The target was ParE, a plasmid stabilization system protein from Flavobacteriaceae. The binding site combined a helical surface with two loop segments, mixing aromatic and aliphatic side chains with several basic ones.

Target sequence, possibly a single domain: MKYTVKFEEGTLDNFLDAIAYYEKISNNLSDRFKNEFWAKIDTIKERPLHYQIRYKGIRVPHTKIFPFGIHFIVDGTTIRVLKILHHKQYYK

Starting minibinder, 67 residues: SKEEIIEKIEETIDFIRMTADTIESVENKDKDDYSEEERKRDLDALREFMKFKIKELKKLLKELKEQ

A model of the two together, with the target as the first chain:
């Protein structure tokens, strides 16, 4: 079965914010983050049900070097990415 | 205004937290995931950024005190 990935409203802003953060530090870090993120998306697409449900049907794999969680649900053959959050972000 | 300075302080603290966590993650990654040359380069950049953000926070705290 082939899955497609859809980024919910505001999710790409999460990704762009993380890129901008790492770009302020170094282009090398920004490039590593981008590559790791898209590689993780590809892995999720292959076997989305492999990841344990954490809460409310939401699965939260993390990128390996960079501590970002990719919050997604499986809706039929569509993977809906809801949030991309650094794991140390707290509600204010 | 005082409120604007406080917002900048909170933003700076958020960047410091993210930078510290990224440093910890990079320090703890397996050599298979990170060559030692790349690890050192990335850690040096992260630590320099941390120093910059801490200096920025100290400046903002001084500005708040002067309000």
């Amino acid at each position: 079965m082939k899955y497609t990935v859809k980024f919910e409203e505001g999710t790409l802003d999460n990704f762009l914010d993380a890129i901008a953060y790492y770009e302020k530090i170094s282009n090398n870090l920004s490039d590593r983050f981008k590559n790791e993120f898209w590689a993780k998306i590809d892995t999720i697409k292959e076997r989305p049900l492999h990841y344990q449900i954490r809460y409310k049907g939401i699965r939260v794999p993390h990128t390996k070097i960079f501590p970002f969680g990719i919050h997604f649900i499986v809706d039929g053959t569509t993977i809906r990415v809801l949030k991309i959050l650094h794991h140390k972000q707290y509600y204010k | 205004s005082k409120e604007e300075i406080i917002e900048k302080i909170e933003e700076t603290i958020d960047f410091i937290r993210m930078t510290a966590d990224t440093i910890e993650s990079v320090e703890n990654k397996d050599k298979d995931d990170y060559s030692e040359e790349e690890r050192k380069r990335d850690l040096d950049a992260l630590r320099e950024f941390m120093k910059f953000k801490i200096k920025e926070l100290k400046k903002l705290l001084k500005e708040l005190k002067e309000q």

The binder's first helix lay against target Tyr21, Tyr22 and His86, its connecting loop reached target Lys64 and Ile65, and its second helix covered target Ile25 and Leu29. Every structure and binding outcome here was computed rather than measured.

## Variant 1: D14I/S25A/E38K

For this binder, D14I/S25A/E38K was predicted to hinder binding. Binder Asp14 and Glu38 had formed salt bridges with target Lys92 and Arg32, while Ser25 hydrogen-bonded to the backbone of target Ile65. None of the new side chains could supply those interactions, but the variant could not be placed reliably, and the blame could not be divided.

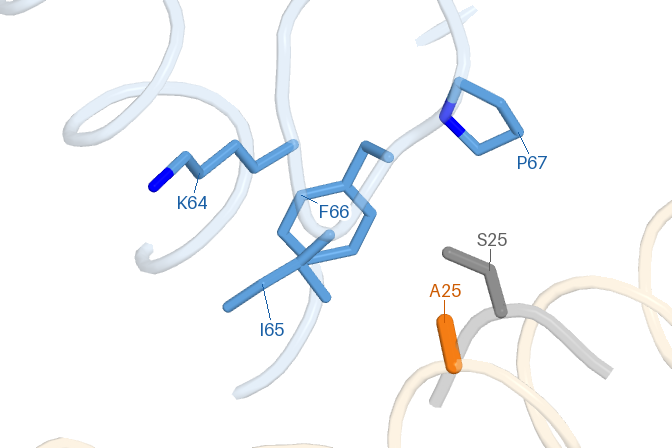
S25A near target Lys64, Ile65, Phe66 and Pro67, with the old side chain gray, the new one orange and target residues blue. Each close-up shows one of several predicted models, with close polar atoms joined by dashes; some don't hold up in repeat predictions, and the text doesn't count them.

## Variant 2: S25N

The modelled interface after S25N was plausibly as stable as before. The longer amide hydrogen-bonded to the backbones of target Lys64 and Ile65, where serine had reached only Ile65. Binder Asp33 lost its salt bridge to target Lys64, perhaps cancelling the gain, and the swap was not kept.

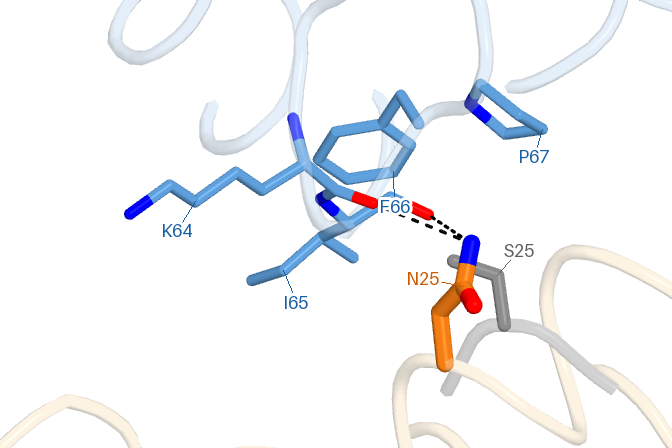
S25N beside the target stretch from Lys64 to Pro67.

## Variant 3: E38K

With E38K alone, predicted affinity went down. Glu38, in the binder's second helix, had paired with target Arg32. No dependable pose emerged, but lysine probably turned that attraction into repulsion.

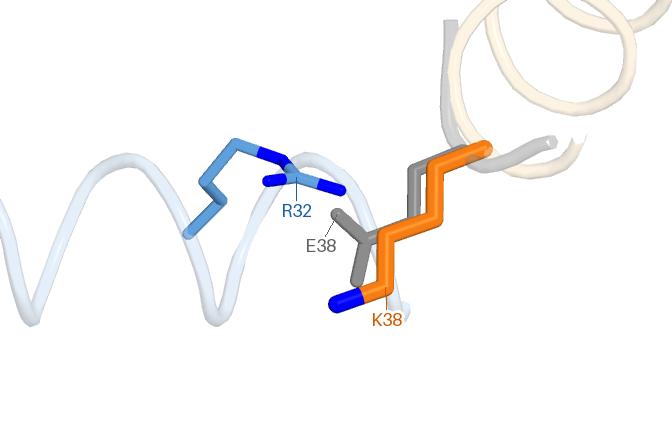
E38K and target Arg32.

## Variant 4: T22Y/K29L

T22Y/K29L was expected to weaken binding. Binder Thr22 had hydrogen-bonded to target Tyr22 and rested against Phe66, while binder Lys29, in the loop, bonded to the backbone of target Lys64. Tyrosine may have been too bulky for threonine's place, though the geometry was uncertain and neither swap was isolated.

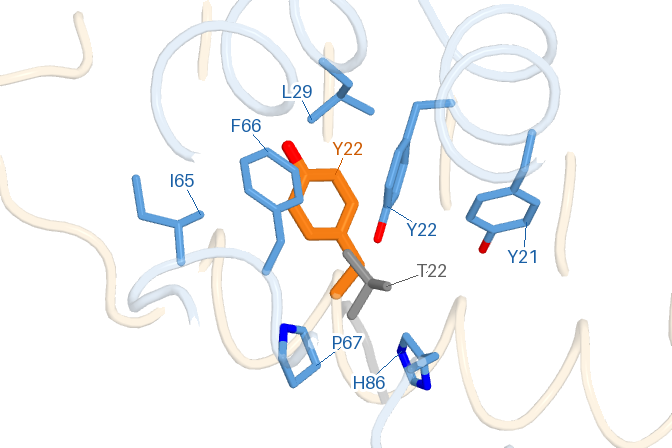
T22Y among target residues including Tyr21, Tyr22 and Phe66.

## Variant 5: E38D/D42S

After E38D/D42S, the computed interface was plausibly less stable. Both swaps shortened side chains on the second helix. Aspartate kept the charge but may have fallen short of target Arg32, and serine offered less surface to target Leu29. Without a trustworthy pose, both explanations remained guesses.

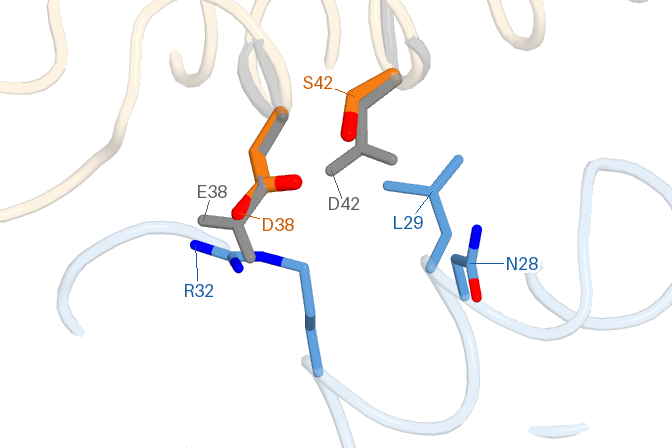
E38D/D42S laid onto the earlier design's pose, near target Asn28, Leu29 and Arg32.

## Variant 6: D42S

D42S by itself also lowered predicted affinity. Binder Asp42 had sat against target Leu29, and its replacement left the binding mode unresolved. Aspartate's size or charge apparently mattered even with binder Glu38 intact.

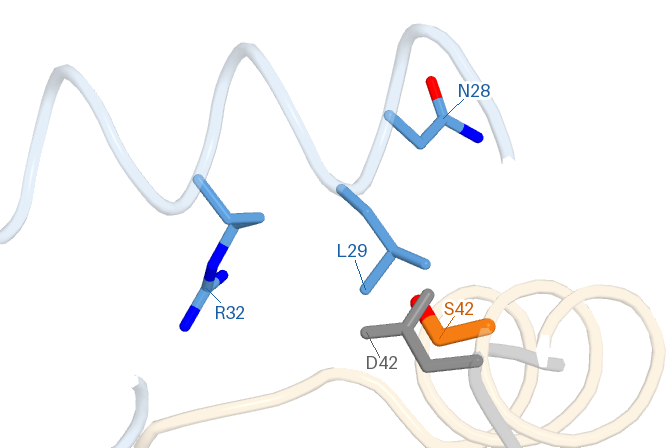
D42S with target Asn28, Leu29 and Arg32.

## Variant 7: S25I/F49W

S25I/F49W was predicted to hinder binding. Isoleucine removed the hydroxyl that had bonded to target Ile65, and tryptophan enlarged a ring already touching target Lys24 and Ile25. Either could have hurt, and no reliable complex was obtained. The starting sequence remained the best design so far.

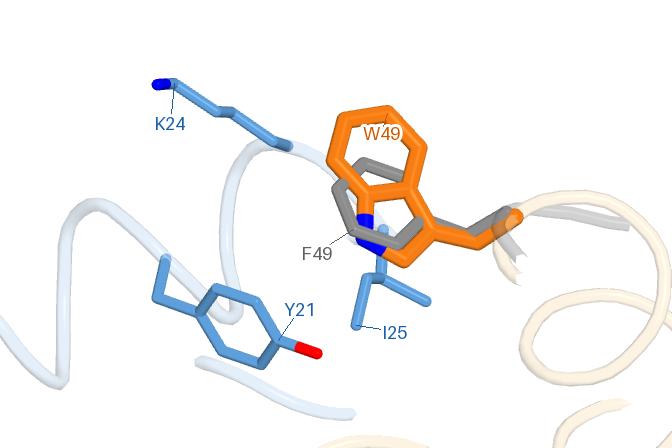
F49W beside target Tyr21, Lys24 and Ile25.

## Variant 8: M18L

The modelled interface after M18L was plausibly more stable. In the first helix, methionine had touched target Tyr21 and His86. Leucine kept both and added Pro67 and Phe68, while binder Phe49 gained contact with target Tyr21. The compact, branched side chain probably fitted this largely hydrophobic patch better, and M18L was carried forward.

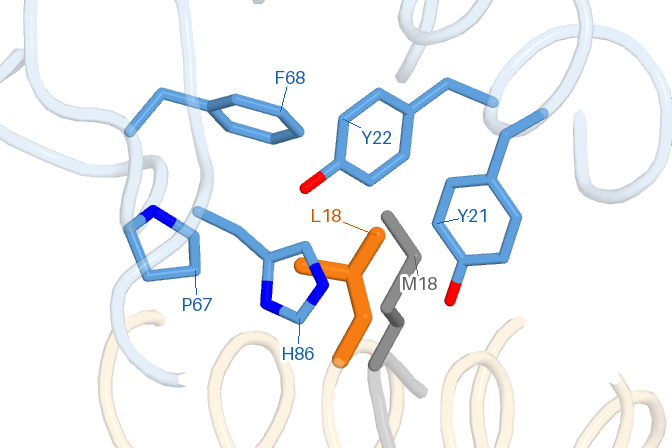
M18L among target Tyr21, Tyr22, Pro67, Phe68 and His86.

## Variant 9: T22K/S25A/A45F

Predicted affinity fell sharply with T22K/S25A/A45F. The swaps put a long cation where threonine had met target Tyr22 and Phe66, removed the hydroxyl facing target Ile65, and added a ring where alanine had only grazed target Ile25 and Ser26. Crowding and lost hydrogen bonds were both possible causes, with no credible pose to separate them.

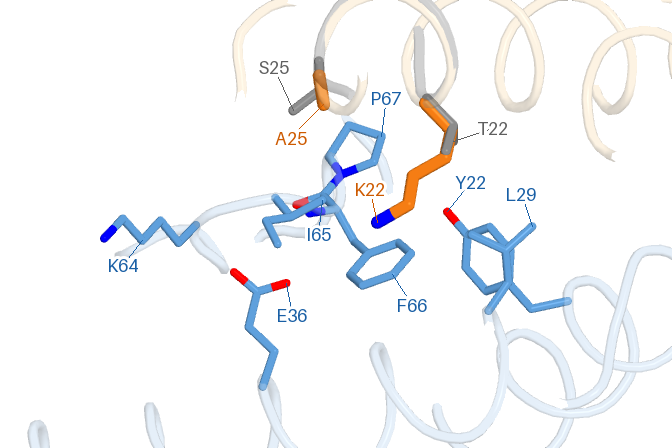
T22K/S25A laid onto the earlier design's pose, with target residues including Tyr22, Ile65 and Phe66.

## Variant 10: Y34E

Y34E was expected to hurt binding. The binder's loop tyrosine had leaned on target Arg32 and Ile65. Glutamate might seem a good partner for arginine, but it added charge to an already acidic stretch and may have disturbed the loop. Its placement was too uncertain to check this.

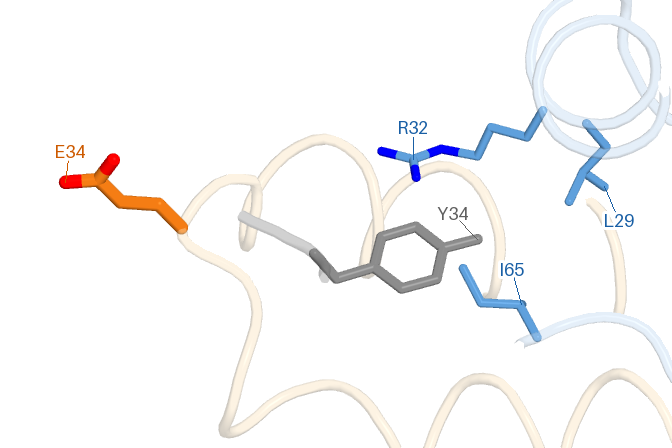
Y34E laid onto the earlier design's pose, near target Leu29, Arg32 and Ile65.

## Variant 11: F15K/Y34S

F15K/Y34S gave a plausibly more stable interface in the prediction. Binder Lys15 lay against target Tyr21 as phenylalanine had, presumably using its hydrocarbon stem. Binder Ser34 only brushed target Arg32, and the loop lost hydrogen bonds to target Lys64 and Arg32. In exchange, binder Asp14 and Glu38 gained hydrogen bonds to target His86 and Asn28, respectively. Both swaps were kept, though neither could be credited alone.

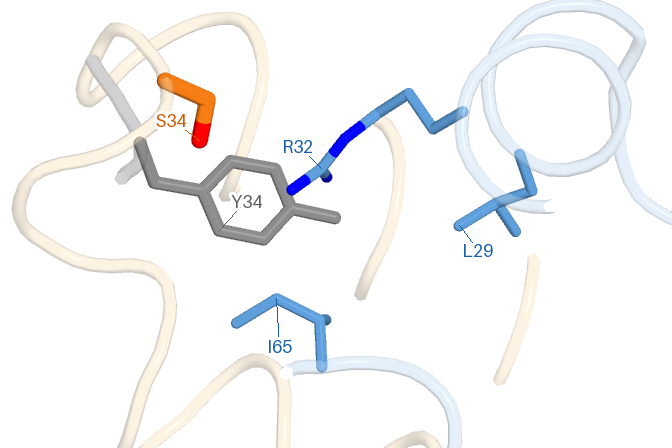
Y34S near target Leu29, Arg32 and Ile65.

## Variant 12: L18K

L18K sent predicted affinity far down. Lysine retained target His86 but gave up Tyr21, Pro67 and Phe68. Binder Lys15 also left target Tyr21 and sat near the like-charged target Lys24. The patch probably could not accommodate a charge in place of leucine.

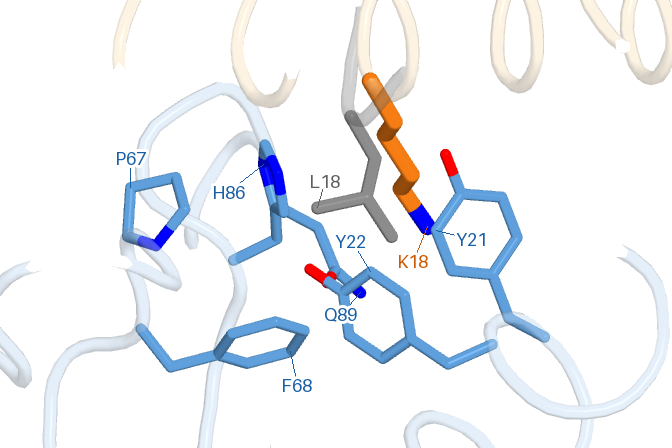
L18K with target residues including Tyr21, Pro67, Phe68 and His86.

## Variant 13: D14K

D14K was predicted to hinder binding severely. Binder Asp14, in the first helix, had touched and hydrogen-bonded to target His86, whereas lysine found no lasting partner. A positive charge likely suited the target's basic C-terminal segment poorly.

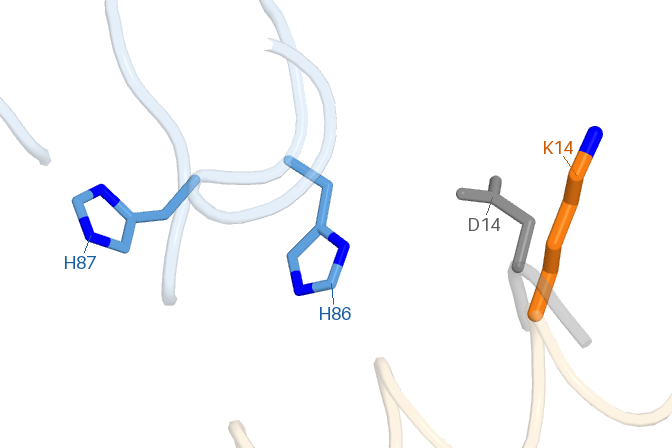
D14K beside target His86 and His87.

## Variant 14: S25N

On the best design so far, S25N left the modelled interface plausibly more stable. Asparagine again added the backbone of target Lys64 to serine's partner, Ile65. This time binder Lys29 gained contacts with target Lys64, and binder Phe49 with target Lys24, although hydrogen bonds to target His86 and Tyr21 were lost. The swap was kept, and its earlier neutral result suggested that its value depended on the surrounding sequence.

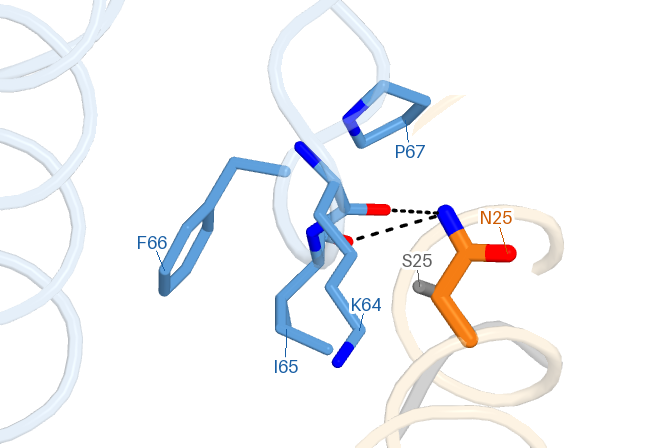
S25N with target Lys64, Ile65, Phe66 and Pro67.

## Variant 15: R17E/K31D/S34Y

Predicted affinity went up with R17E/K31D/S34Y. None of the three old residues had held a steady target contact. Binder Glu17 now met target Lys88, and the restored Tyr34 lay against target Arg32, while binder Asp21 gained a hydrogen bond to target His86. Binder Asp31 came close to the like-charged target Glu36, so not every swap necessarily helped. All three were carried forward.

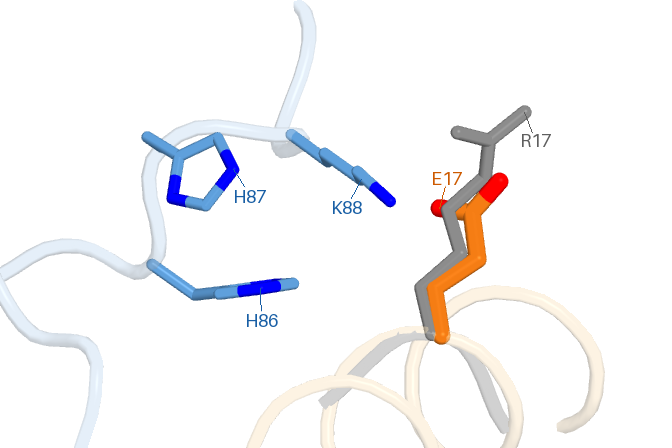
R17E near target His86, His87 and Lys88.

## Variant 16: L18F

L18F was expected to weaken binding. Phenylalanine kept target Tyr21 and His86 but lost Pro67 and Phe68, the same pair that methionine and lysine had missed. Binder Asp21 and Asp42 also lost hydrogen bonds to target His86 and Ser26. Shape seemed to matter beyond hydrophobicity, and leucine stayed.

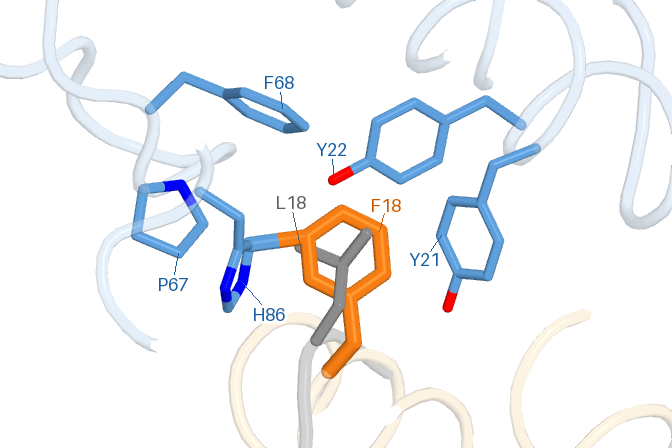
L18F among target Tyr21, Tyr22, Pro67, Phe68 and His86.

## What the predictions favored

The best design overall was variant 15: SKEEIIEKIEETIDKIELTADTIENVENKDDDDYSEEERKRDLDALREFMKFKIKELKKLLKELKEQ

It carried F15K/R17E/M18L/S25N/K31D and was predicted to bind far better than the start, with a confidently modelled interface.

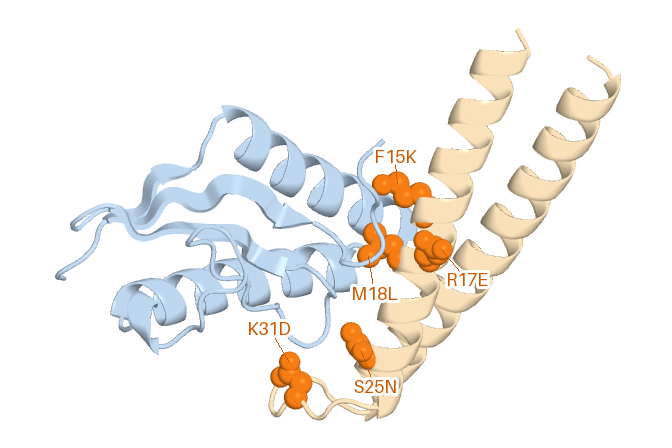
The whole final complex, with the target pale blue, the binder pale orange and side chains that differ from the start as orange spheres.

On the binder's first helix, the predictions favored leucine at 18 against target Tyr21, Pro67, Phe68 and His86. They also favored a small polar threonine at 22 and, in the later background, asparagine at 25 to bond with the target's loop backbone. Acidic residues at binder positions 14, 17 and 21 appeared to suit the region around target His86 and Lys88, though only position 14 was tested alone.

On the second helix, they favored Glu38 opposite target Arg32 and Asp42 beside target Asn28 and Leu29. Binder Ala45, Leu46 and Phe49 supplied nonpolar cover around target Ile25. Binder position 34 was more tolerant, with both tyrosine and serine appearing in improved designs.

The predictions argued against lysine at binder positions 14, 18 or 38, phenylalanine at 18, glutamate at 34 and serine at 42. Larger side chains at 22, 45 and 49 also looked risky, but that evidence came only from combined swaps.